A small helical protein offers a binder an awkward mix of chemistry. At the site considered here, on a bacterial helix-turn-helix transcriptional regulator, hydrocarbon and aromatic side chains lie among charged groups and the polar backbone of loops. A nanobody has to cover the greasy parts while leaving the polar ones with a partner or with access to water.

Target sequence: MKKEILIKFGNRMRKERIRLRLSQEKLATRAGVHRTYIGMIERAEKNITLENIQKICRALNLKIGDFFVDF

Starting nanobody: EVQLVESGGGLVQPGGSLRLSCAASGFTSDDYVDSWVRQAPGKGLEWVSYIIGTNGETNYADSVKGRFTISRDNSKNTLYLQMNSLRAEDTASYYCARLDFEPPIRKVWGQGTLVTVSS

Predicted starting complex, target first:
């Protein structure tokens, strides 16, 4: 069963990626992670580490704090 | 079992100061983001400040910059919010929260502590 917090993060990541017109592969390259990882996170299929969240947030120009009210 | 417990709320006059504390227990990792979130009467939640556990990076909402300071004492496992130059609009219930990245990722809330700023 998927955790609500992972679902919220994955949905926000997908929304911001699409707003920037990035494919999952291009976001993965920008963040320095494997392309399949982006897909799994957007689908809430994988736990995410703080290090990887920071990489993804930087690539999307987001701050982790933006999620505290929504989580 | 993990827990966050806030304290330090109360009644204070405009221009006054107050320090909120949030004692953390049961957590086993430095992989977290700690924050303060407030809710004014009849209003939605407002993010106030955060601190990243691994590197100490902080950030503040514009409404509190220069007046509020977030900090941690790792030896006491306690998060603080120093609130200076308090205003009536700072009246709210203040909650601490931890986004804990130790798998599985989770968000933990404290019970809240009431701050009332009134003459």
């Amino acid at each position: 069963m998927k955790k609500e917090i992972l679902i919220k993060f994955g949905n926000r990541m997908r929304k911001e990626r699409i707003r920037l017109r990035l494919s999952q592969e291009k976001l993965a390259t920008r963040a320095g992670v494997h392309r399949t990882y982006i897909g799994m996170i957007e689908r809430a299929e994988k736990n995410i580490t703080l290090e990887n969240i920071q990489k993804i947030c930087r690539a999307l120009n987001l701050k982790i704090g933006d999620f505290f009210v929504d989580f | 079992e993990v827990q966050l417990v806030e304290s330090g709320g109360g009644l204070v006059q405009p221009g006054g100061s107050l320090r909120l504390s949030c004692a953390a227990s049961g957590f086993t990792s430095d992989d977290y983001v700690d924050s303060w979130v407030r809710q004014a009467p009849g209003k939605g939640l407002e993010w106030v400040s955060y601190i990243i556990g691994t590197n100490g990076e902080t950030n503040y909402a514009d409404s509190v910059k220069g007046r509020f300071t977030i900090s941690r004492d790792n030896s006491k496992n306690t998060l603080y919010l120093q609130m200076n130059s308090l205003r009536a609009e700072d009246t709210a219930s203040y909650y601490c929260a931890r986004l804990d990245f130790e798998p599985p990722i989770r968000k933990v809330w404290g019970q809240g502590t009431l701050v009332t700023v009134s003459s």

All the structures and binding effects described here come from computation, not from experiment. Residues are numbered sequentially along each chain, with no antibody numbering scheme.

In the starting design, CDR1 rests against the target's Leu50, Ile64 and Phe68, and the binder's Tyr50, in CDR2, lies against target Gly65. CDR3 reaches target Ile5, Leu6, Thr49, Leu50, Ile53, Phe68 and Phe71. Each trial alters the best design so far and is compared with it.

## Trial 1: F101Y

Were the binder to take on F101Y, the predicted result would be a loss of binding. Phe101, in CDR3, sits against the target's Thr49, Leu50 and Ile53. Tyrosine keeps the ring and adds a hydroxyl, and with it the binder can no longer be placed reliably on the target. The hydroxyl may lack room or a partner at the ring's tip, though there is no dependable structure to confirm this. Phe101 stays.

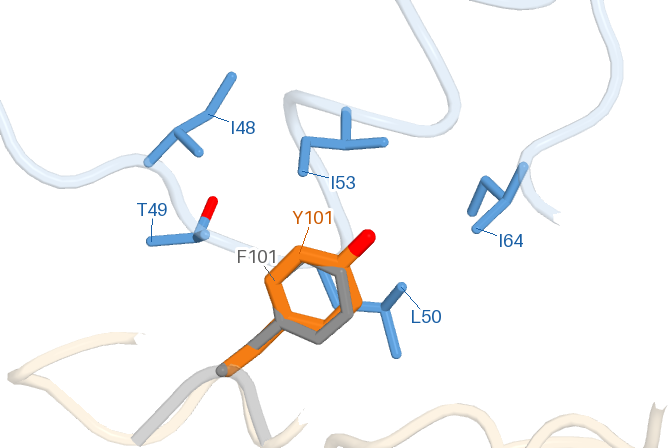
F101Y laid onto the earlier pose near target Thr49, Leu50 and Ile53, with the old side chain gray, the new one orange and target residues blue. Only one of the repeated predictions is pictured each time, with dashes for its possible hydrogen bonds; the text counts only contacts that most of the models share.

## Trial 2: S35R

If S35R goes ahead, the best design so far is expected to remain the better binder. Ser35, in CDR1, touches the target's Phe68, whereas the arginine variant finds no convincing way to sit on the target. A long, charged side chain is probably hard to accommodate beside this aromatic surface. The substitution is dropped.

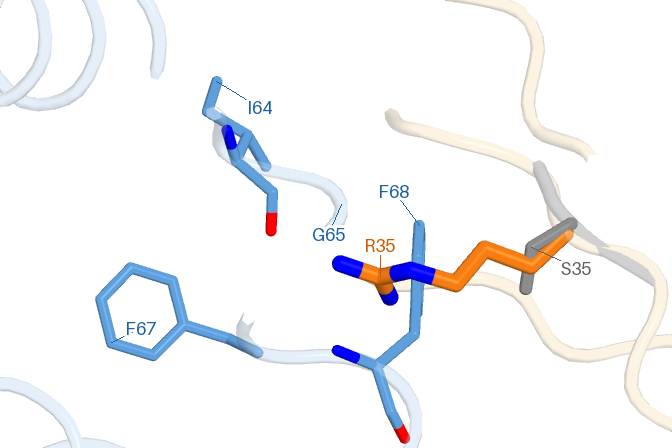
S35R laid onto the earlier pose, with target Ile64, Gly65, Phe67 and Phe68.

## Trial 3: R106F

The R106F mutant looks like a wash in the predictions. Arg106, in CDR3, only grazes the target's Ile5, and phenylalanine does the same. Trading a charge for an aromatic ring seems to matter little when the side chain hardly engages the target. Arg106 is kept.

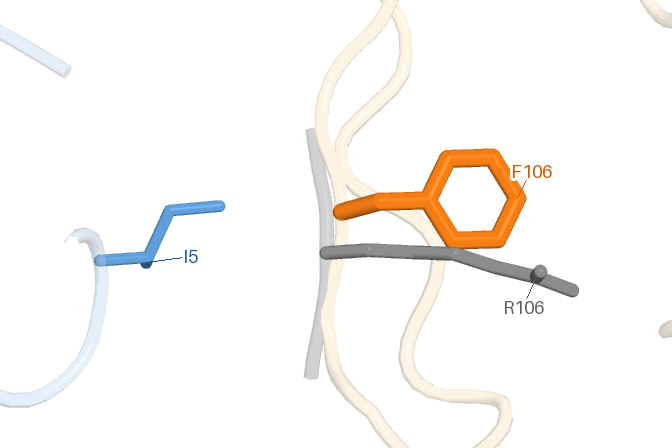
R106F beside target Ile5.

## Trial 4: I105V

Predicted affinity for the I105V variant stays about the same. Ile105, in CDR3, contacts the target's Ile5 and Leu6. Valine, one carbon smaller, holds on to Ile5 but loses Leu6, while the binder's Phe101 picks up target Ile48. The loss and the gain may offset each other, and valine is not adopted.

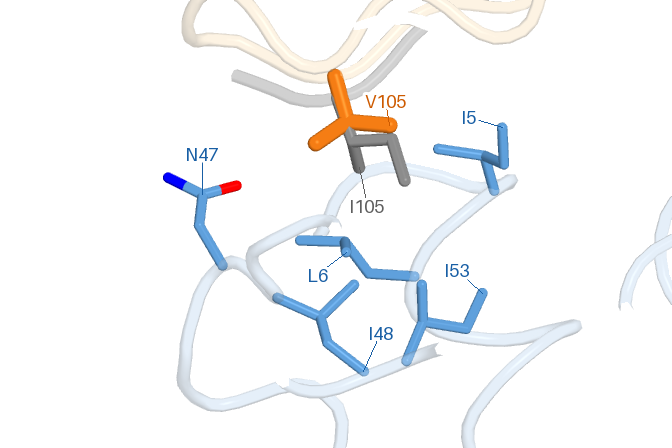
I105V with target Ile5, Leu6, Asn47, Ile48 and Ile53.

## Trial 5: D34L

The computed effect of D34L on affinity is detrimental. Asp34, in CDR1, has no consistent contact with the target, yet the leucine variant yields no trustworthy complex. The contacts do not explain this, although an effect on the shape of the binder's own loop is possible. Asp34 remains.

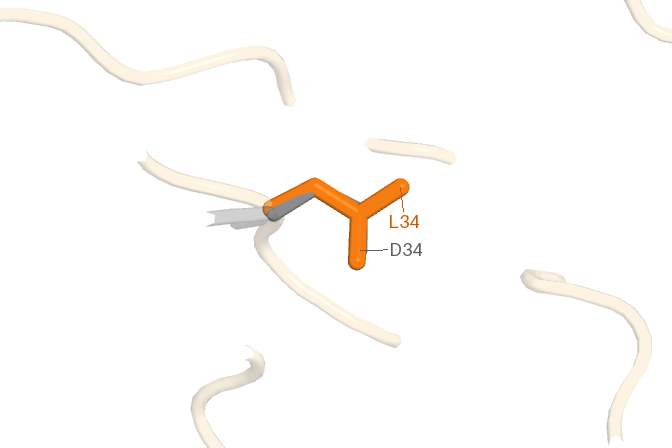
D34L, with no target residue close enough to be drawn.

## Trial 6: P104Q and I105L

Were the binder to take on P104Q and I105L together, the modelled result would be an improvement in binding. Both positions are in CDR3. Pro104 only brushes the target's Lys3, while Gln104 lies against target Asn47. Leu105 keeps the contacts that isoleucine makes with target Ile5 and Leu6 and adds a hydrogen bond from its backbone to Lys3.

Removing proline frees the backbone, and leucine branches farther from the main chain than isoleucine does. Either could help the loop settle, and this trial cannot divide the credit. Both substitutions are carried forward.

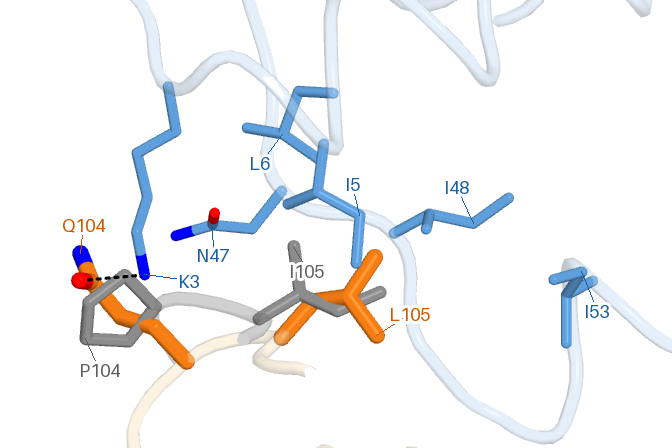
P104Q and I105L with target Lys3, Ile5, Leu6 and Asn47.

## Trial 7: S35M

If S35M goes ahead, the best design so far is predicted to be outperformed. In the current complex, Ser35 no longer keeps a regular contact with the target. Methionine only just reaches target Gly65, but other contacts appear: the binder's Asp31 and Val33 meet target Leu50, and its Tyr50 meets target Lys63.

Methionine may fill spare room and help seat its neighbours. It is long and flexible like the arginine tried earlier, but carries no charge to bury. Met35 is carried forward.

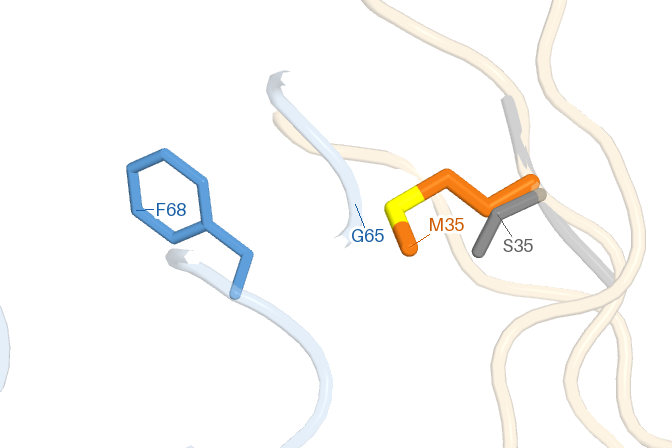
S35M with target Gly65 and Phe68.

## Trial 8: N59E

As modelled, the N59E mutant looks no better and no worse. Asn59, in CDR2, rests against the target's Lys63, and glutamate keeps that contact and adds a salt bridge. Charged groups give up favourable interactions with water when they pair, which may be why the bridge brings no clear gain. Asn59 is retained.

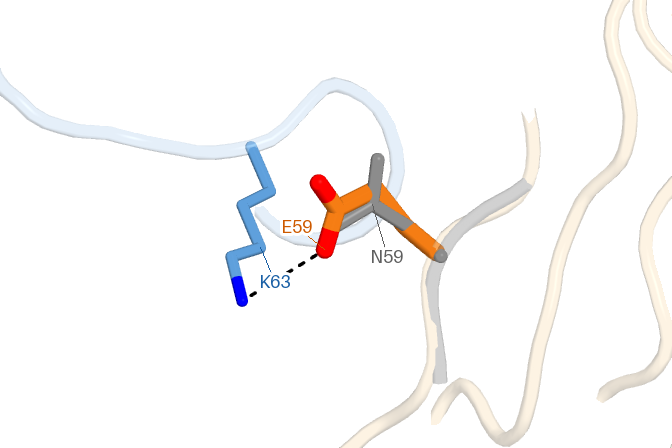
N59E beside target Lys63.

## Trial 9: K107D

Predicted affinity for the K107D variant goes down sharply. Lys107, in CDR3, hydrogen-bonds to the backbone of the target's Phe68 and Phe71 and also lies along Phe71. Aspartate makes no lasting contact, and the binder shifts to a different pose.

Lysine's amino group suits backbone oxygens, and its hydrocarbon stem suits an aromatic neighbour. Aspartate is short, negative and unable to donate those hydrogen bonds, so it probably removes an anchor. Lys107 stays.

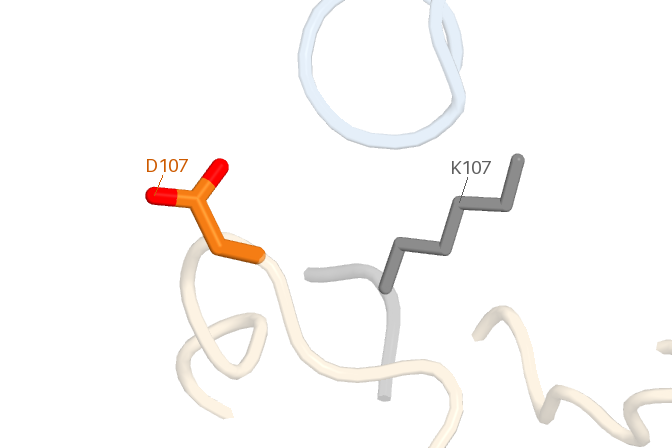
K107D, with the old binder laid onto the new pose and no target residue close enough to be drawn.

## Trial 10: F101N

The expected effect of F101N on affinity is beneficial. Phenylalanine's contacts with the target's Thr49, Leu50 and Ile53 give way to hydrogen bonds from Asn101 to target Asn47 and the backbone of Ile48. The binder's Leu99 now reaches Leu50, its Leu105 reaches Ile53, and its framework residue Leu45 meets target Asp70. Binder Val33 loses Leu50.

A small amide appears to satisfy the polar edge of the target's loop while the CDR3 leucines take over the nonpolar surface. Tyrosine also has a polar group, but holds it at the far end of a bulky ring, so size and placement probably matter. Asn101 is carried forward.

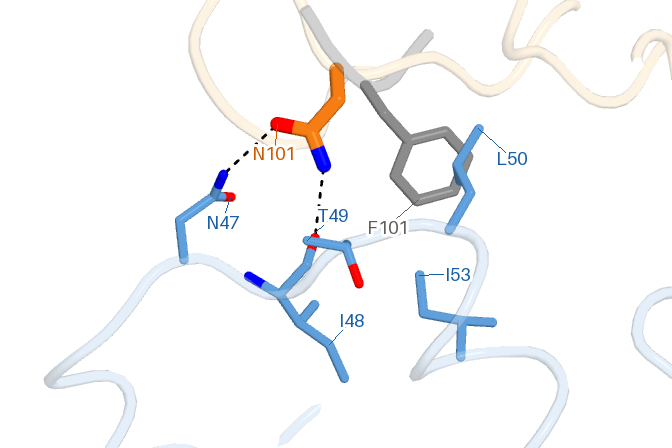
F101N with target Asn47, Ile48, Thr49, Leu50 and Ile53.

## Trial 11: M35I

Were the binder to take on M35I, the predicted result would be a large loss of binding. Met35 at this stage lightly touches the target's Phe68. Isoleucine contacts target Leu50 instead, with the binder in another pose. Both residues are nonpolar, so the likely difference is shape: isoleucine's branch next to the backbone may not fit where methionine's pliable chain does. Met35 is kept.

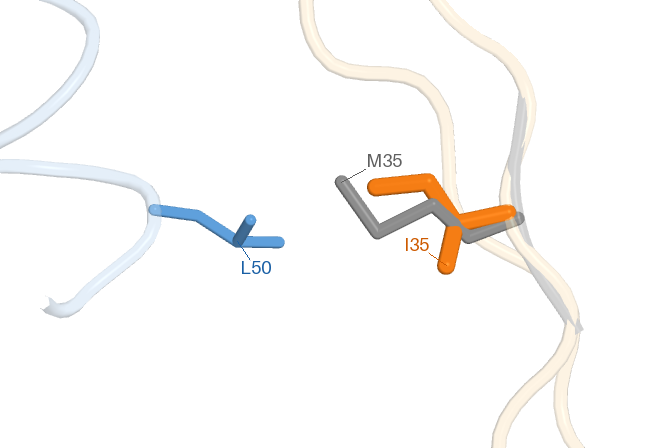
M35I near target Leu50, with the old binder laid onto the new pose.

## Trial 12: N101I

If N101I goes ahead, the best design so far is computed to remain the stronger binder. Asn101 bonds to the target's Asn47 and the backbone of Ile48. Isoleucine bonds to Asn47 through its own backbone and contacts target Leu50, but the Ile48 bond is gone.

Binder Val33 regains Leu50, while Leu99 loses it, Leu45 leaves target Asp70, and Leu105 loses its bond to target Lys3. The binder's Lys65 also comes close to the like charge of target Lys63. Nonpolar contact at position 101 seems a poor exchange for the amide and the arrangement around it, and Asn101 stays.

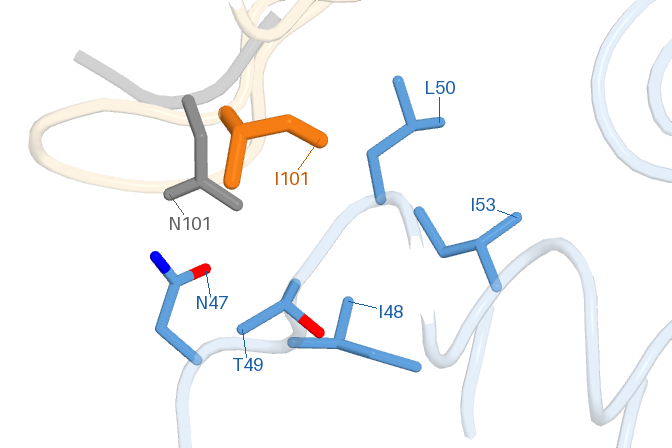
N101I with target Asn47, Ile48, Thr49, Leu50 and Ile53.

## Trial 13: L105I

In the predictions, the L105I mutant looks like a long step backward. Leu105 contacts the target's Ile5, Leu6, Ile53 and Phe68, and its backbone bonds to Lys3 and Asn47. Isoleucine loses Ile53 and the Lys3 bond. Farther away, binder Leu45 parts from target Asp70, and binder Tyr50 from target Gly65.

The two side chains are isomers, which points to the position of the branch. Isoleucine and valine, which fare alike in trial 4, both branch next to the backbone, and leucine may reach deeper. This isolates the value of Leu105 in the current design, but leaves the share of Gln104 in trial 6 unknown. Leucine is retained.

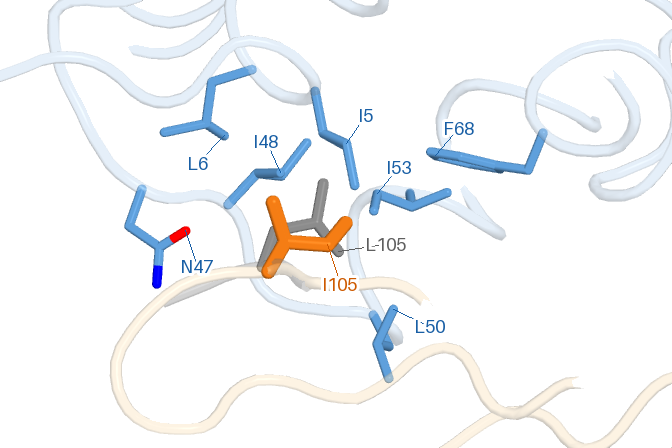
L105I with target Ile5, Leu6, Asn47, Ile53 and Phe68.

## Trial 14: D100N

Predicted affinity for the D100N variant falls steeply. Asp100, in CDR3, makes only glancing contact with the target's Leu50, yet with asparagine no reliable binding arrangement emerges. So light a contact does not account for the result. The residues are nearly the same size, so the negative charge may help to organise the binder's loop. Asp100 remains.

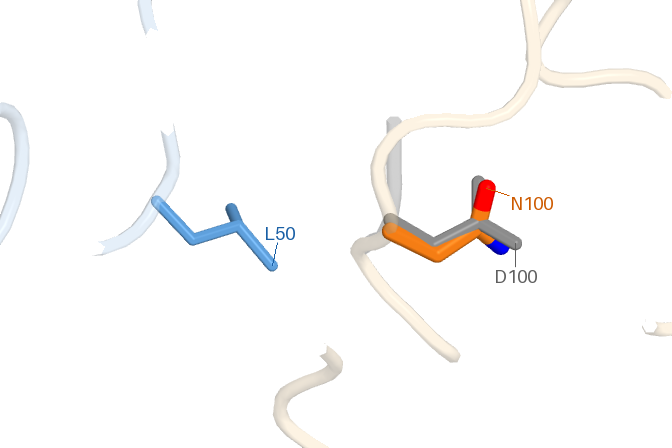
D100N laid onto the earlier pose, near target Leu50.

## Trial 15: N59F and D100E

The combined effect of N59F and D100E on modelled affinity is detrimental. Asn59 by now hydrogen-bonds to the target's Lys63, and phenylalanine can only lean against it. Glu100 keeps the charge of aspartate and, like it, just skims target Leu50. The missing hydrogen bond, the longer acid or both could be responsible, since neither substitution is tried alone. Both are dropped.

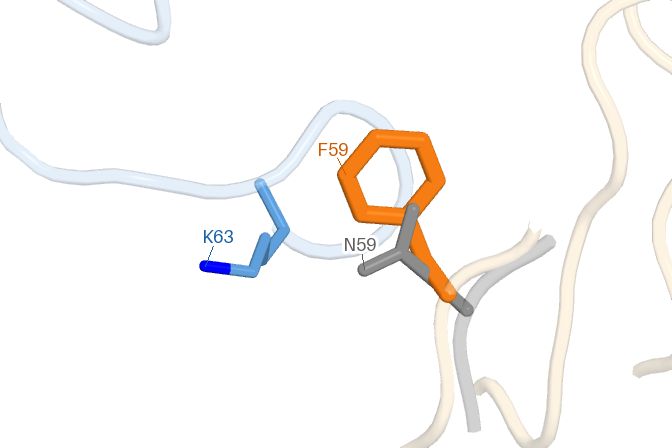
N59F beside target Lys63.

## Trial 16: L99Q

Were the binder to take on L99Q, a large loss of binding would be expected. Leu99, in CDR3, spans the target's Leu50 and Phe68, and the glutamine variant has no well-defined position on the target. Glutamine is of similar size, but its amide would probably give up water without finding a partner between these nonpolar side chains. Leu99 stays.

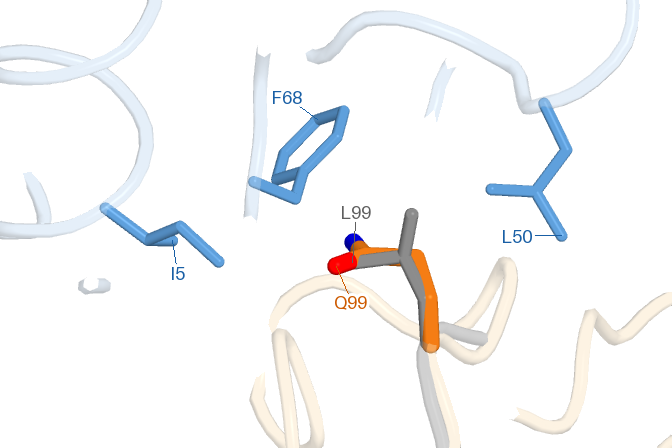
L99Q laid onto the earlier pose, with target Ile5, Leu50 and Phe68.

## The resulting design

The best design overall comes from trial 10 and carries S35M, F101N, P104Q and I105L. It is predicted to bind far better than the starting nanobody, although its interface is modelled with only moderate confidence.

Final sequence: EVQLVESGGGLVQPGGSLRLSCAASGFTSDDYVDMWVRQAPGKGLEWVSYIIGTNGETNYADSVKGRFTISRDNSKNTLYLQMNSLRAEDTASYYCARLDNEPQLRKVWGQGTLVTVSS

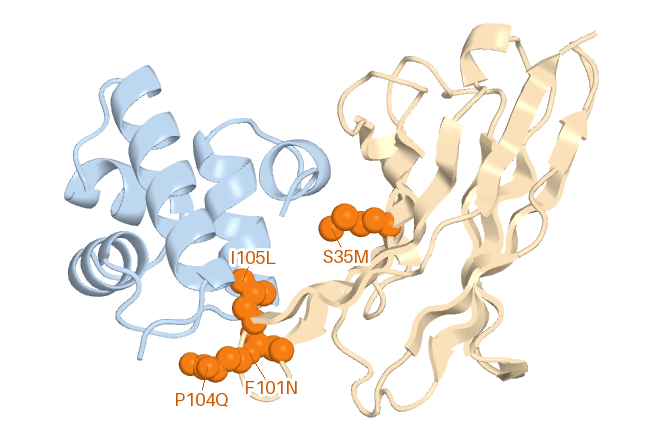
The whole final complex, with the target pale blue, the binder pale orange and the side chains that differ from the start as orange spheres.

## What this target wants

The predictions favor a nonpolar centre with well-placed hydrogen bonds around it, supplied largely by CDR3. Leucine at binder position 99 covers target Leu50 and Phe68, and leucine at 105 covers Ile5, Leu6, Ile53 and Phe68. A small amide at 101 pairs with the target's Asn47 and Ile48 backbone, and lysine at 107 holds the backbone of Phe68 and Phe71. Position 35 does best with flexible, uncharged methionine. The binder's Leu45, Trp47, Tyr50 and Asn59 extend the interface along the target's stretch from Lys63 to Asp70, though the two framework residues and Tyr50 are never varied.

The predictions disfavor a polar residue at 99, an acid at 107, tyrosine or isoleucine at 101, arginine or isoleucine at 35, and a return to isoleucine at 105. They also favor keeping Asp34 and Asp100, despite how little either touches the target. An aromatic ring at 106 or a salt bridge from 59 brings no expected gain.